# Designing a nanobody against TFB5

The target was general transcription and DNA repair factor IIH subunit TFB5, from Ostreococcus.

Target sequence: MVSAVHGVMITADVPIKQYILHLNDVAPAERKFVVVDLDARRVLVQPDAVDAIHREIEAFQQSTQYVAPLASAKP

Starting nanobody, numbered sequentially along the chain: QVQLVESGGGLVQVGGSLRLSCVVSGSVSIIYVIGWYRQAPGKRREMVADIYLSGYAYYAGSVKGRFTISRDNAKKTSYLQMNNVKPEDTGVYYCRLYSSGEYWGQGTQVTVSS

Structure prediction before any mutation:
Amino acid sequence: MVSAVHGVMITADVPIKQYILHLNDVAPAERKFVVVDLDARRVLVQPDAVDAIHREIEAFQQSTQYVAPLASAKP
Amino acid sequence: QVQLVESGGGLVQVGGSLRLSCVVSGSVSIIYVIGWYRQAPGKRREMVADIYLSGYAYYAGSVKGRFTISRDNAKKTSYLQMNNVKPEDTGVYYCRLYSSGEYWGQGTQVTVSS
Repeated sequence: MVSAVHGVMITADVPIKQYILHLNDVAPAERKFVVVDLDARRVLVQPDAVDAIHREIEAFQQSTQYVAPLASAKP
Repeated sequence: QVQLVESGGGLVQVGGSLRLSCVVSGSVSIIYVIGWYRQAPGKRREMVADIYLSGYAYYAGSVKGRFTISRDNAKKTSYLQMNNVKPEDTGVYYCRLYSSGEYWGQGTQVTVSS
């Protein structure tokens, strides 16, 4: 069954999802981490890449002052 | 237009140090990854180091412990500090950036003499 595809699902807004794909595109073969590109907002990634992806997403959000809608309470 | 200009190359003695700079100019909002690559005569271009927006860096095994990559996001500049250089470090060093697209500089020559 699909359990042979070991990965972690990341769901993100379109800009963040595209950033994740860019990180994968520029990575050398040994650092590639995308298992399946599911749709505009979802991607399955290698489990050992999750921390690195989160680190880079956090840096991206701070640099653009982007705040994910789910992370902020309504004002 | 986006331009990358490398500088700081030149002649350096074995065991010496050299600092390369890559200045990014033009309309670029966020630089996700900056990398340094090198090409020796008759060889393929190879990755030396890259540094991500977070400041996290990766190095080729052949330079780990000797080279340090850094970036100054405010100045849109990356630095490659080359310490304890060896003859095999000789080559043209290129800056590569990844933003909304991929861009390369013209390269700067590094020659390690014994």

Every structure and effect here was computed rather than measured, with effects judged by comparing predicted interfaces.

Round 1. We began with the nanobody substitutions Val33Leu + Tyr98Ala. Val33, in CDR1, only grazed the target's Val26, while Tyr98, in CDR3, packed against it. Predicted binding was improved, and this design became the incumbent, the best so far and the base for further substitutions. Leu33 and Ala98 both packed on Val26, although the binder's Ser54 lost a hydrogen bond to target Arg55. The longer leucine probably reached this hydrophobic spot better, but either substitution could have supplied the gain.

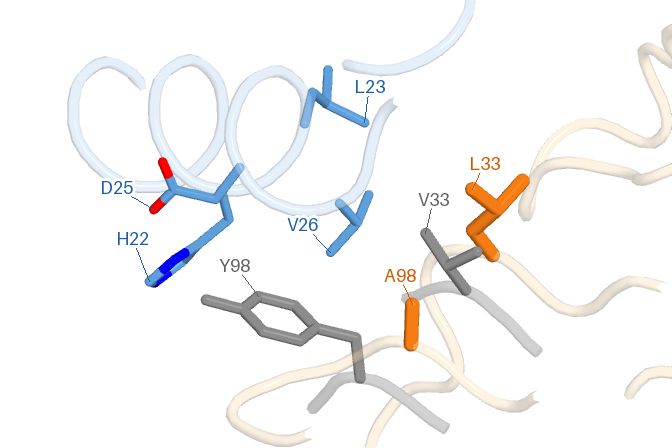
Val33Leu + Tyr98Ala near target His22, Leu23, Asp25 and Val26, with old side chains gray, new ones orange and target residues blue. These views use one predicted model apiece and draw its polar contacts as dashes; a bond that most other predictions lack is treated as absent in the text.

Round 2. Next came Leu33Met + Tyr52Phe. Leu33 rested on target Val26; Tyr52, in CDR2, lay against target Leu23 and Glu56 and hydrogen-bonded to Arg31. The pair was predicted to weaken binding greatly, and the incumbent stayed. No reliable bound arrangement emerged. Phenylalanine lacks the hydroxyl for the Arg31 bond, a plausible cost, though the more flexible methionine may also have mattered.

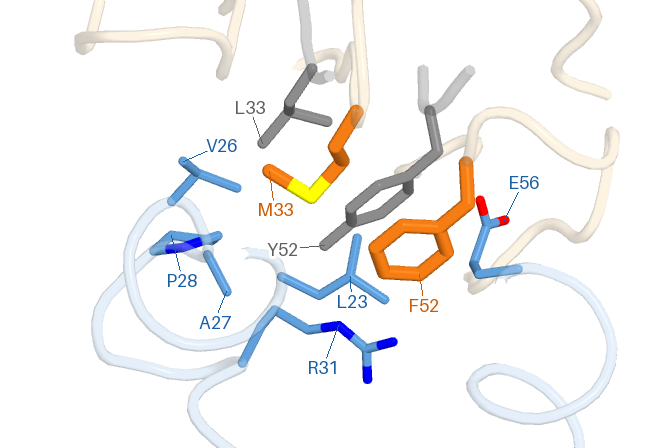
Leu33Met + Tyr52Phe beside target Leu23, Val26, Arg31 and Glu56.

Round 3. Leu53Glu + Ser54Leu altered neighbors in CDR2. Leu53 covered the target's Ala59 and Phe60, while Ser54 packed on its Arg55 and hydrogen-bonded to Glu56, including through the backbone. Predicted binding was sharply reduced, and the pair was dropped. The variant could not be placed with confidence. It probably suffered from putting a charge against a hydrophobic patch, from losing the serine hydroxyl, or from both.

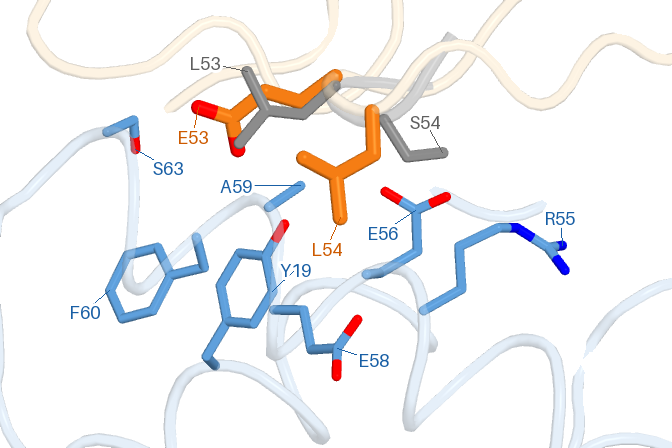
Leu53Glu + Ser54Leu, overlaid on the earlier design's pose, near target Arg55, Glu56, Ala59 and Phe60.

Round 4. Tyr58Met replaced a CDR2 ring that lay against the target's Arg31. On its own, this was predicted to weaken binding severely, so Tyr58 was kept. The position of the variant on the target was uncertain. An aromatic face can stack against arginine's flat, charged end, and a flexible methionine was probably a poor stand-in.

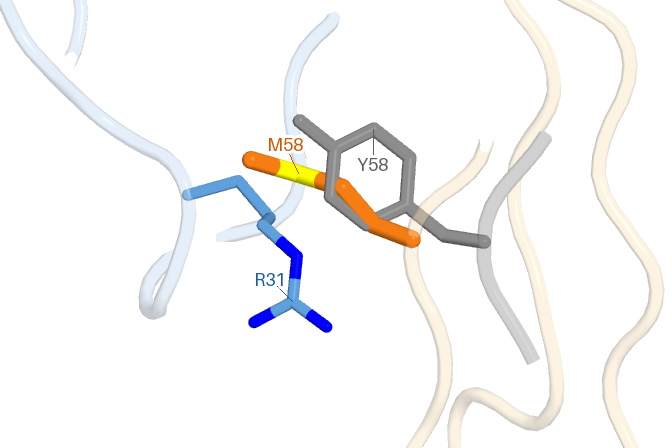
Tyr58Met beside target Arg31.

Round 5. Tyr32Arg + Tyr52Leu exchanged two tyrosines. Tyr32, in CDR1, touched target Tyr19, His22 and Val26, and Tyr52 met target Leu23, Glu56 and Arg31. The incumbent held, as predicted binding was greatly reduced. There was no dependable model of the complex. Leucine could not supply the hydrogen bond to Arg31, and a long, charged arginine may have fitted poorly at position 32.

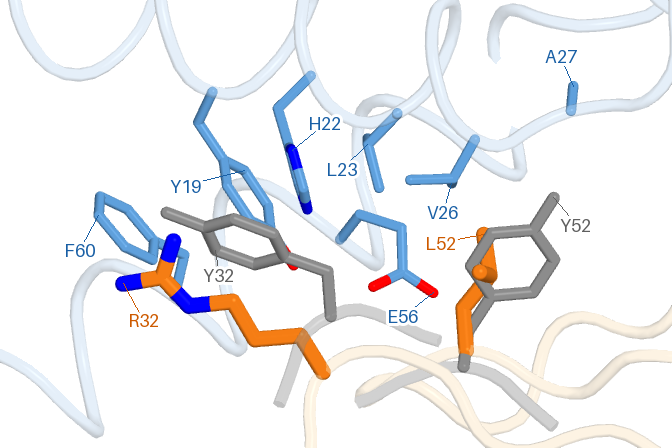
Tyr32Arg + Tyr52Leu near target Tyr19, His22, Leu23, Val26 and Glu56.

Round 6. In CDR2, Asp50Lys + Tyr56Phe changed an aspartate that formed a salt bridge with target Arg31 and a tyrosine that leaned on target Arg55. Predicted binding was reduced drastically, and neither was retained. No convincing docking was found. Lysine would set one positive charge against another, making it the likelier culprit, but the milder Tyr56Phe was not tested separately.

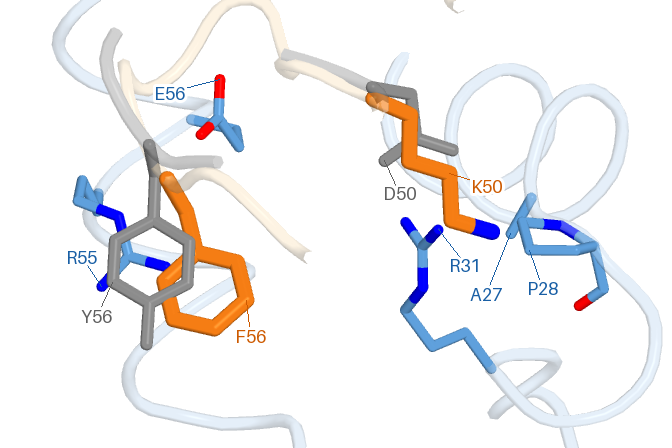
Asp50Lys + Tyr56Phe, overlaid on the earlier design's pose, near target Arg31, Arg55 and Glu56.

Round 7. Val28Ile enlarged a CDR1 residue that had no consistent contact with the target. It was predicted to strengthen binding and gave us a new incumbent. Ile28 made no consistent contact either, but the binder's Tyr32 traded target Val26 for Phe60, and its Ser54 regained the hydrogen bond to target Arg55. The effect was presumably indirect, perhaps through the shape of the loop.

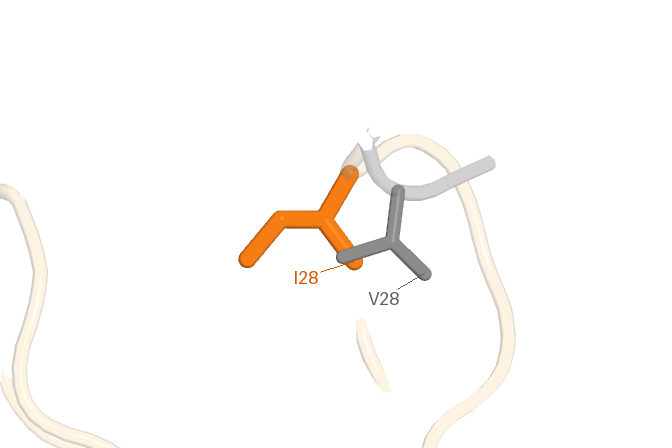
Val28Ile, with no target residue close enough to be drawn.

Round 8. We then came to Tyr58Asp + Ser99Phe. Tyr58 packed on target Arg31, and Ser99, in CDR3, brushed target His22 and Val26. With predicted binding heavily reduced, the incumbent remained. The variant had no well-defined placement. Aspartate offered Arg31 an opposite charge but no ring to lie against, and phenylalanine may have been too bulky at 99.

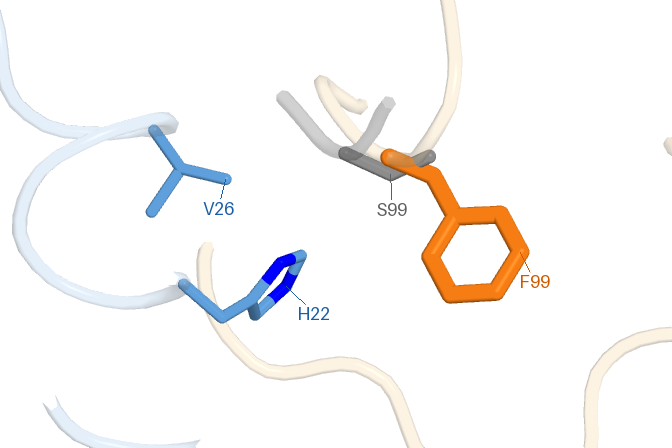
Ser99Phe beside target His22 and Val26.

Round 9. Tyr58Trp + Ser99Trp put the largest side chain at the same positions, replacing the tyrosine on target Arg31 and the serine skimming His22 and Val26. This was predicted to weaken binding substantially and was set aside. Trp58 still packed on Arg31, Trp99 only grazed His22, and the binder's Ser54 lost its bond to target Arg55. These modest changes did not explain so large a loss.

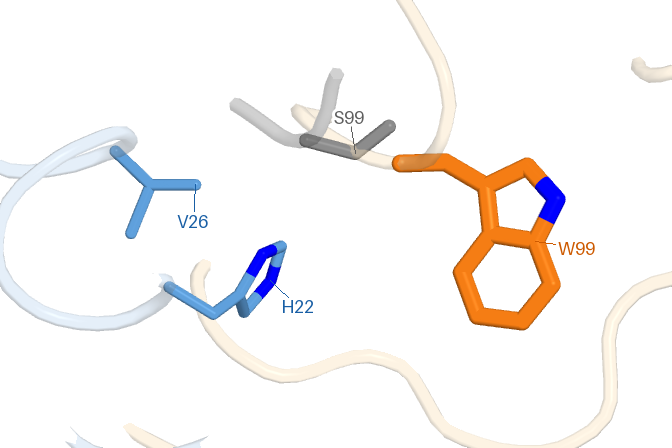
Ser99Trp beside target His22 and Val26.

Round 10. Leu33Asn + Tyr58Met changed the leucine on target Val26 and the tyrosine on target Arg31. Predicted binding was again much reduced, leaving the incumbent in place. No trustworthy complex was obtained. Polar asparagine seemed ill suited to a valine, but Tyr58Met had been very costly alone, so little could be concluded about position 33.

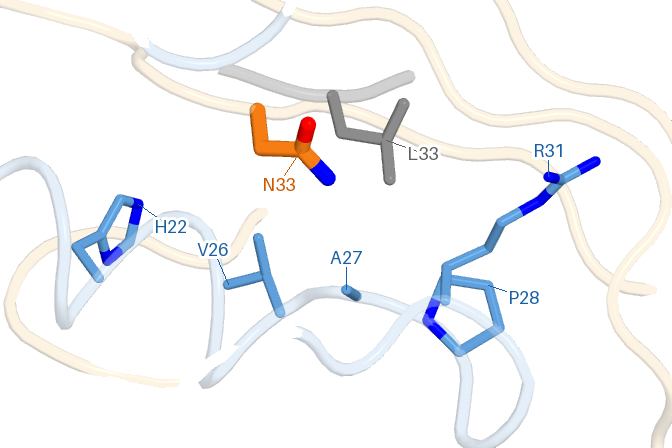
Leu33Asn near target His22, Val26, Ala27, Pro28 and Arg31.

Round 11. Tyr58Glu + Ser99Leu returned to the ring against target Arg31 and the serine at the edge of His22 and Val26. The combination was predicted to weaken binding greatly and went no further. Its binding geometry was unresolved. As in round 8, an acid at 58 may have failed to replace the tyrosine's packing, though a larger hydrophobic residue at 99 again clouded the reading.

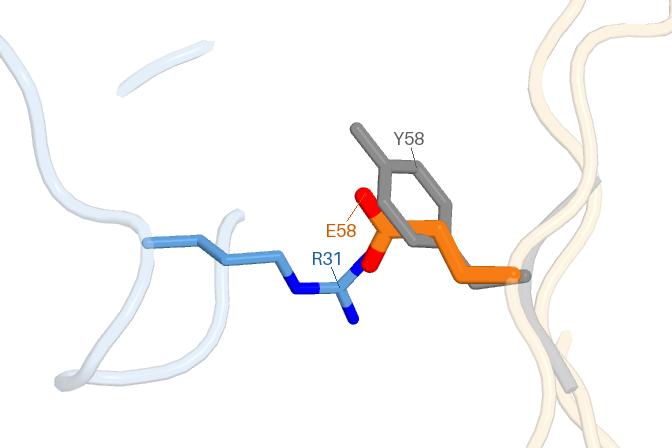
Tyr58Glu beside target Arg31.

Round 12. Ala98Ser + Ser99Gly involved small CDR3 residues, with Ala98 packed on target Val26 and Ser99 lightly touching His22 and Val26. Predicted binding was essentially unchanged, and the incumbent was retained. Ser98 only brushed Val26, while Gly99 skimmed target His22, Asp25 and Val26. Neither of the old side chains appeared to be indispensable.

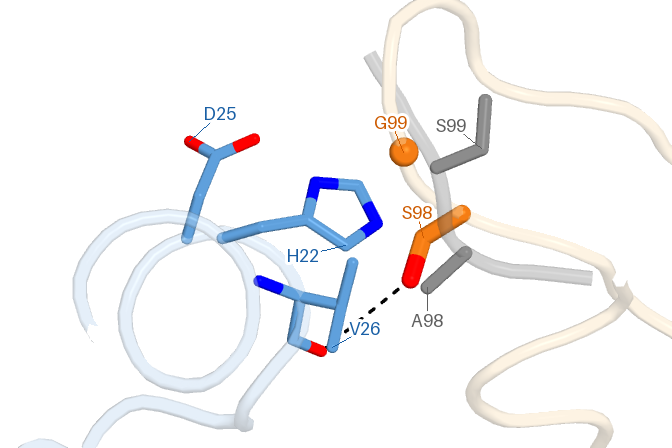
Ala98Ser + Ser99Gly near target His22, Asp25 and Val26.

Round 13. In Tyr32Thr + Ser99Asp, the outgoing tyrosine packed on target Tyr19, His22 and Phe60, and the serine had only slight contact with His22 and Val26. Predicted binding was greatly improved, and the variant took over as incumbent. Thr32 hydrogen-bonded to Tyr19 and His22 and packed on His22 and Val26, whereas Asp99 stayed as peripheral as the serine. Threonine's compact pairing of a hydroxyl and a methyl plausibly suited this partly polar site, although the two substitutions were never separated.

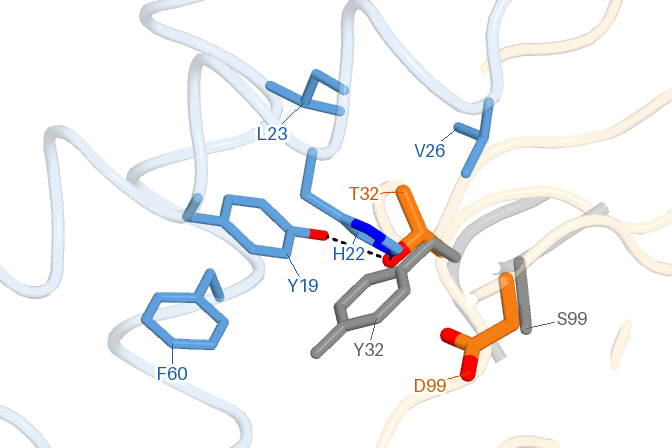
Tyr32Thr + Ser99Asp near target Tyr19, His22, Leu23, Val26 and Phe60.

Round 14. Ser54Lys + Asp99Glu lengthened two side chains. Ser54 packed on target Arg55 and hydrogen-bonded to Glu56, and Asp99 grazed target His22 and Val26. The pair was predicted to weaken binding and was not adopted. Lys54 packed on Glu56 and made backbone hydrogen bonds with Arg55 and Glu56, while Glu99 bonded to His22. Elsewhere, the binder's Tyr52, Gly55 and Tyr56 gained contacts, but its Thr32 lost the bond to target Tyr19, Tyr52 lost the bond to Arg31, and Leu53 left Ala59. The new interactions apparently did not repay those losses.

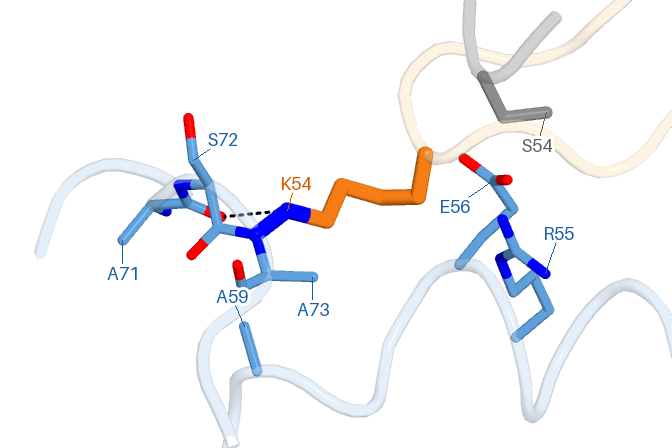
Ser54Lys near target Arg55, Glu56 and Ala59.

Round 15. Thr32Ser + Tyr52Asn shortened the threonine bonded to target Tyr19 and His22 and the tyrosine spanning target Leu23, Glu56 and Arg31. Predicted binding was reduced, so the incumbent stood. Ser32 kept the His22 bond but merely packed on Tyr19 and no longer packed on Val26. Asn52 reached only Glu56. Both the threonine's methyl and the tyrosine's reach may have been missed.

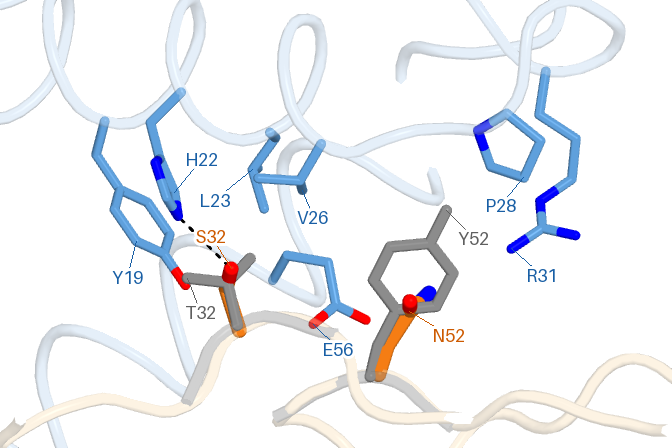
Thr32Ser + Tyr52Asn near target Tyr19, His22, Leu23, Val26, Arg31 and Glu56.

Round 16. Ser54Leu + Asp99Leu replaced the serine engaging target Arg55 and Glu56 and the aspartate bordering His22 and Val26. A steep reduction in predicted binding ruled the pair out. The modelled placement was unreliable. Leucine's side chain could not hydrogen-bond to Glu56, and hydrophobic bulk at 99 had accompanied large losses before, so either could have been responsible.

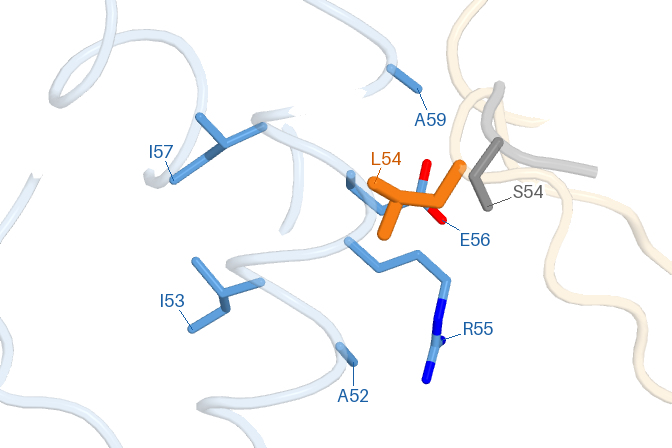
Ser54Leu, overlaid on the earlier design's pose, near target Arg55, Glu56 and Ala59.

Round 17. Tyr52Asn + Leu53Tyr moved the aromatic ring one place along CDR2. Tyr52 had contacted target Leu23, Glu56 and Arg31, and Leu53 had covered Ala59 and Phe60. Binding was predicted to weaken greatly, and the incumbent was kept. Asn52 packed on and hydrogen-bonded to Glu56. Tyr53 retained Ala59 and Phe60, made a backbone bond with Glu56, and both touched and bonded to target Ser63. Those additions probably could not offset losing position 52's hold on Leu23 and Arg31, along with the bond from binder Thr32 to target Tyr19.

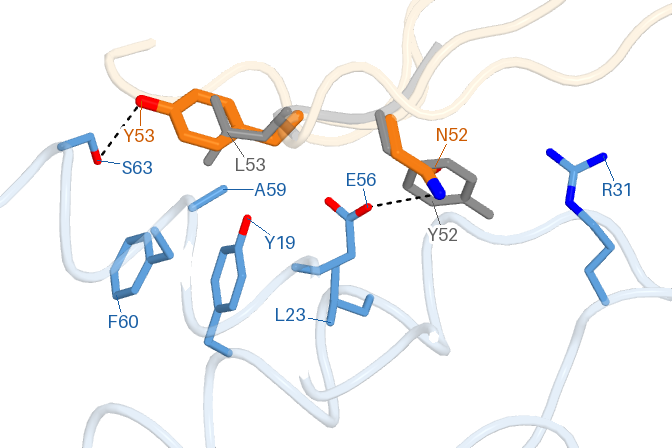
Tyr52Asn + Leu53Tyr near target Leu23, Arg31, Glu56, Ala59, Phe60 and Ser63.

Round 18. Tyr52Thr + Leu53Met again changed the tyrosine between target Leu23, Glu56 and Arg31 and the leucine on Ala59 and Phe60. Predicted binding was far weaker, and the pair was discarded. Met53 preserved the leucine's contacts, but Thr52 packed on and bonded to Glu56 alone, and binder Thr32 again lost its bond to target Tyr19. This pointed to the missing tyrosine, without clearing the methionine.

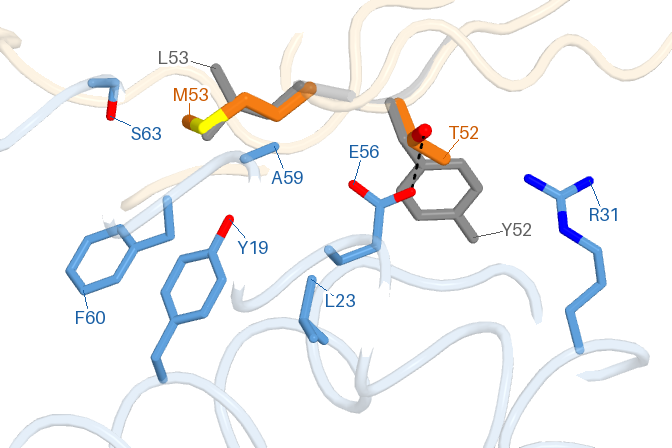
Tyr52Thr + Leu53Met near target Leu23, Arg31, Glu56, Ala59 and Phe60.

The best design overall was the incumbent from round 13, carrying Val28Ile + Tyr32Thr + Val33Leu + Tyr98Ala + Ser99Asp. Its interface was modelled with confidence, and its predicted binding was greatly improved over the start.

Final sequence: QVQLVESGGGLVQVGGSLRLSCVVSGSISIITLIGWYRQAPGKRREMVADIYLSGYAYYAGSVKGRFTISRDNAKKTSYLQMNNVKPEDTGVYYCRLADSGEYWGQGTQVTVSS

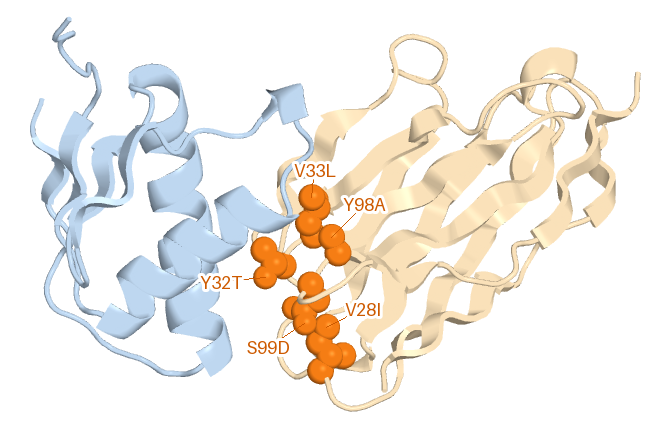
The whole final complex, with the target pale blue, the binder pale orange and the side chains that differ from the start as orange spheres.

What, then, did this target want? The predictions favored keeping CDR2 as it began. Around the target's Arg31, that meant an acid at binder position 50 and tyrosines at 52 and 58, with Tyr52 also reaching Leu23 and Glu56. Every variant that replaced either tyrosine fared worse, though only Tyr58Met was tested alone. The favored loop also placed hydrophobic Leu53 on target Ala59 and Phe60, small polar Ser54 at Glu56, and Tyr56 against Arg55.

The predicted gains came from CDR1 and CDR3. They favored a compact hydrogen-bonding threonine at binder position 32, facing the helix that bears target Tyr19 and His22, and Leu33 with a small residue at 98 against target Val26. Binder Ile30, never varied, packed on target Phe60, while Ile28 seemed to help indirectly. Serine, glycine and aspartate all appeared acceptable at 99.

With the caution that most substitutions came in pairs, the predictions argued against a positive charge at binder position 50, a negative one at 53, and large hydrophobic residues at 54 or 99. They also disfavored buying new hydrogen bonds at the expense of the existing hold on the target's Arg31 and Tyr19.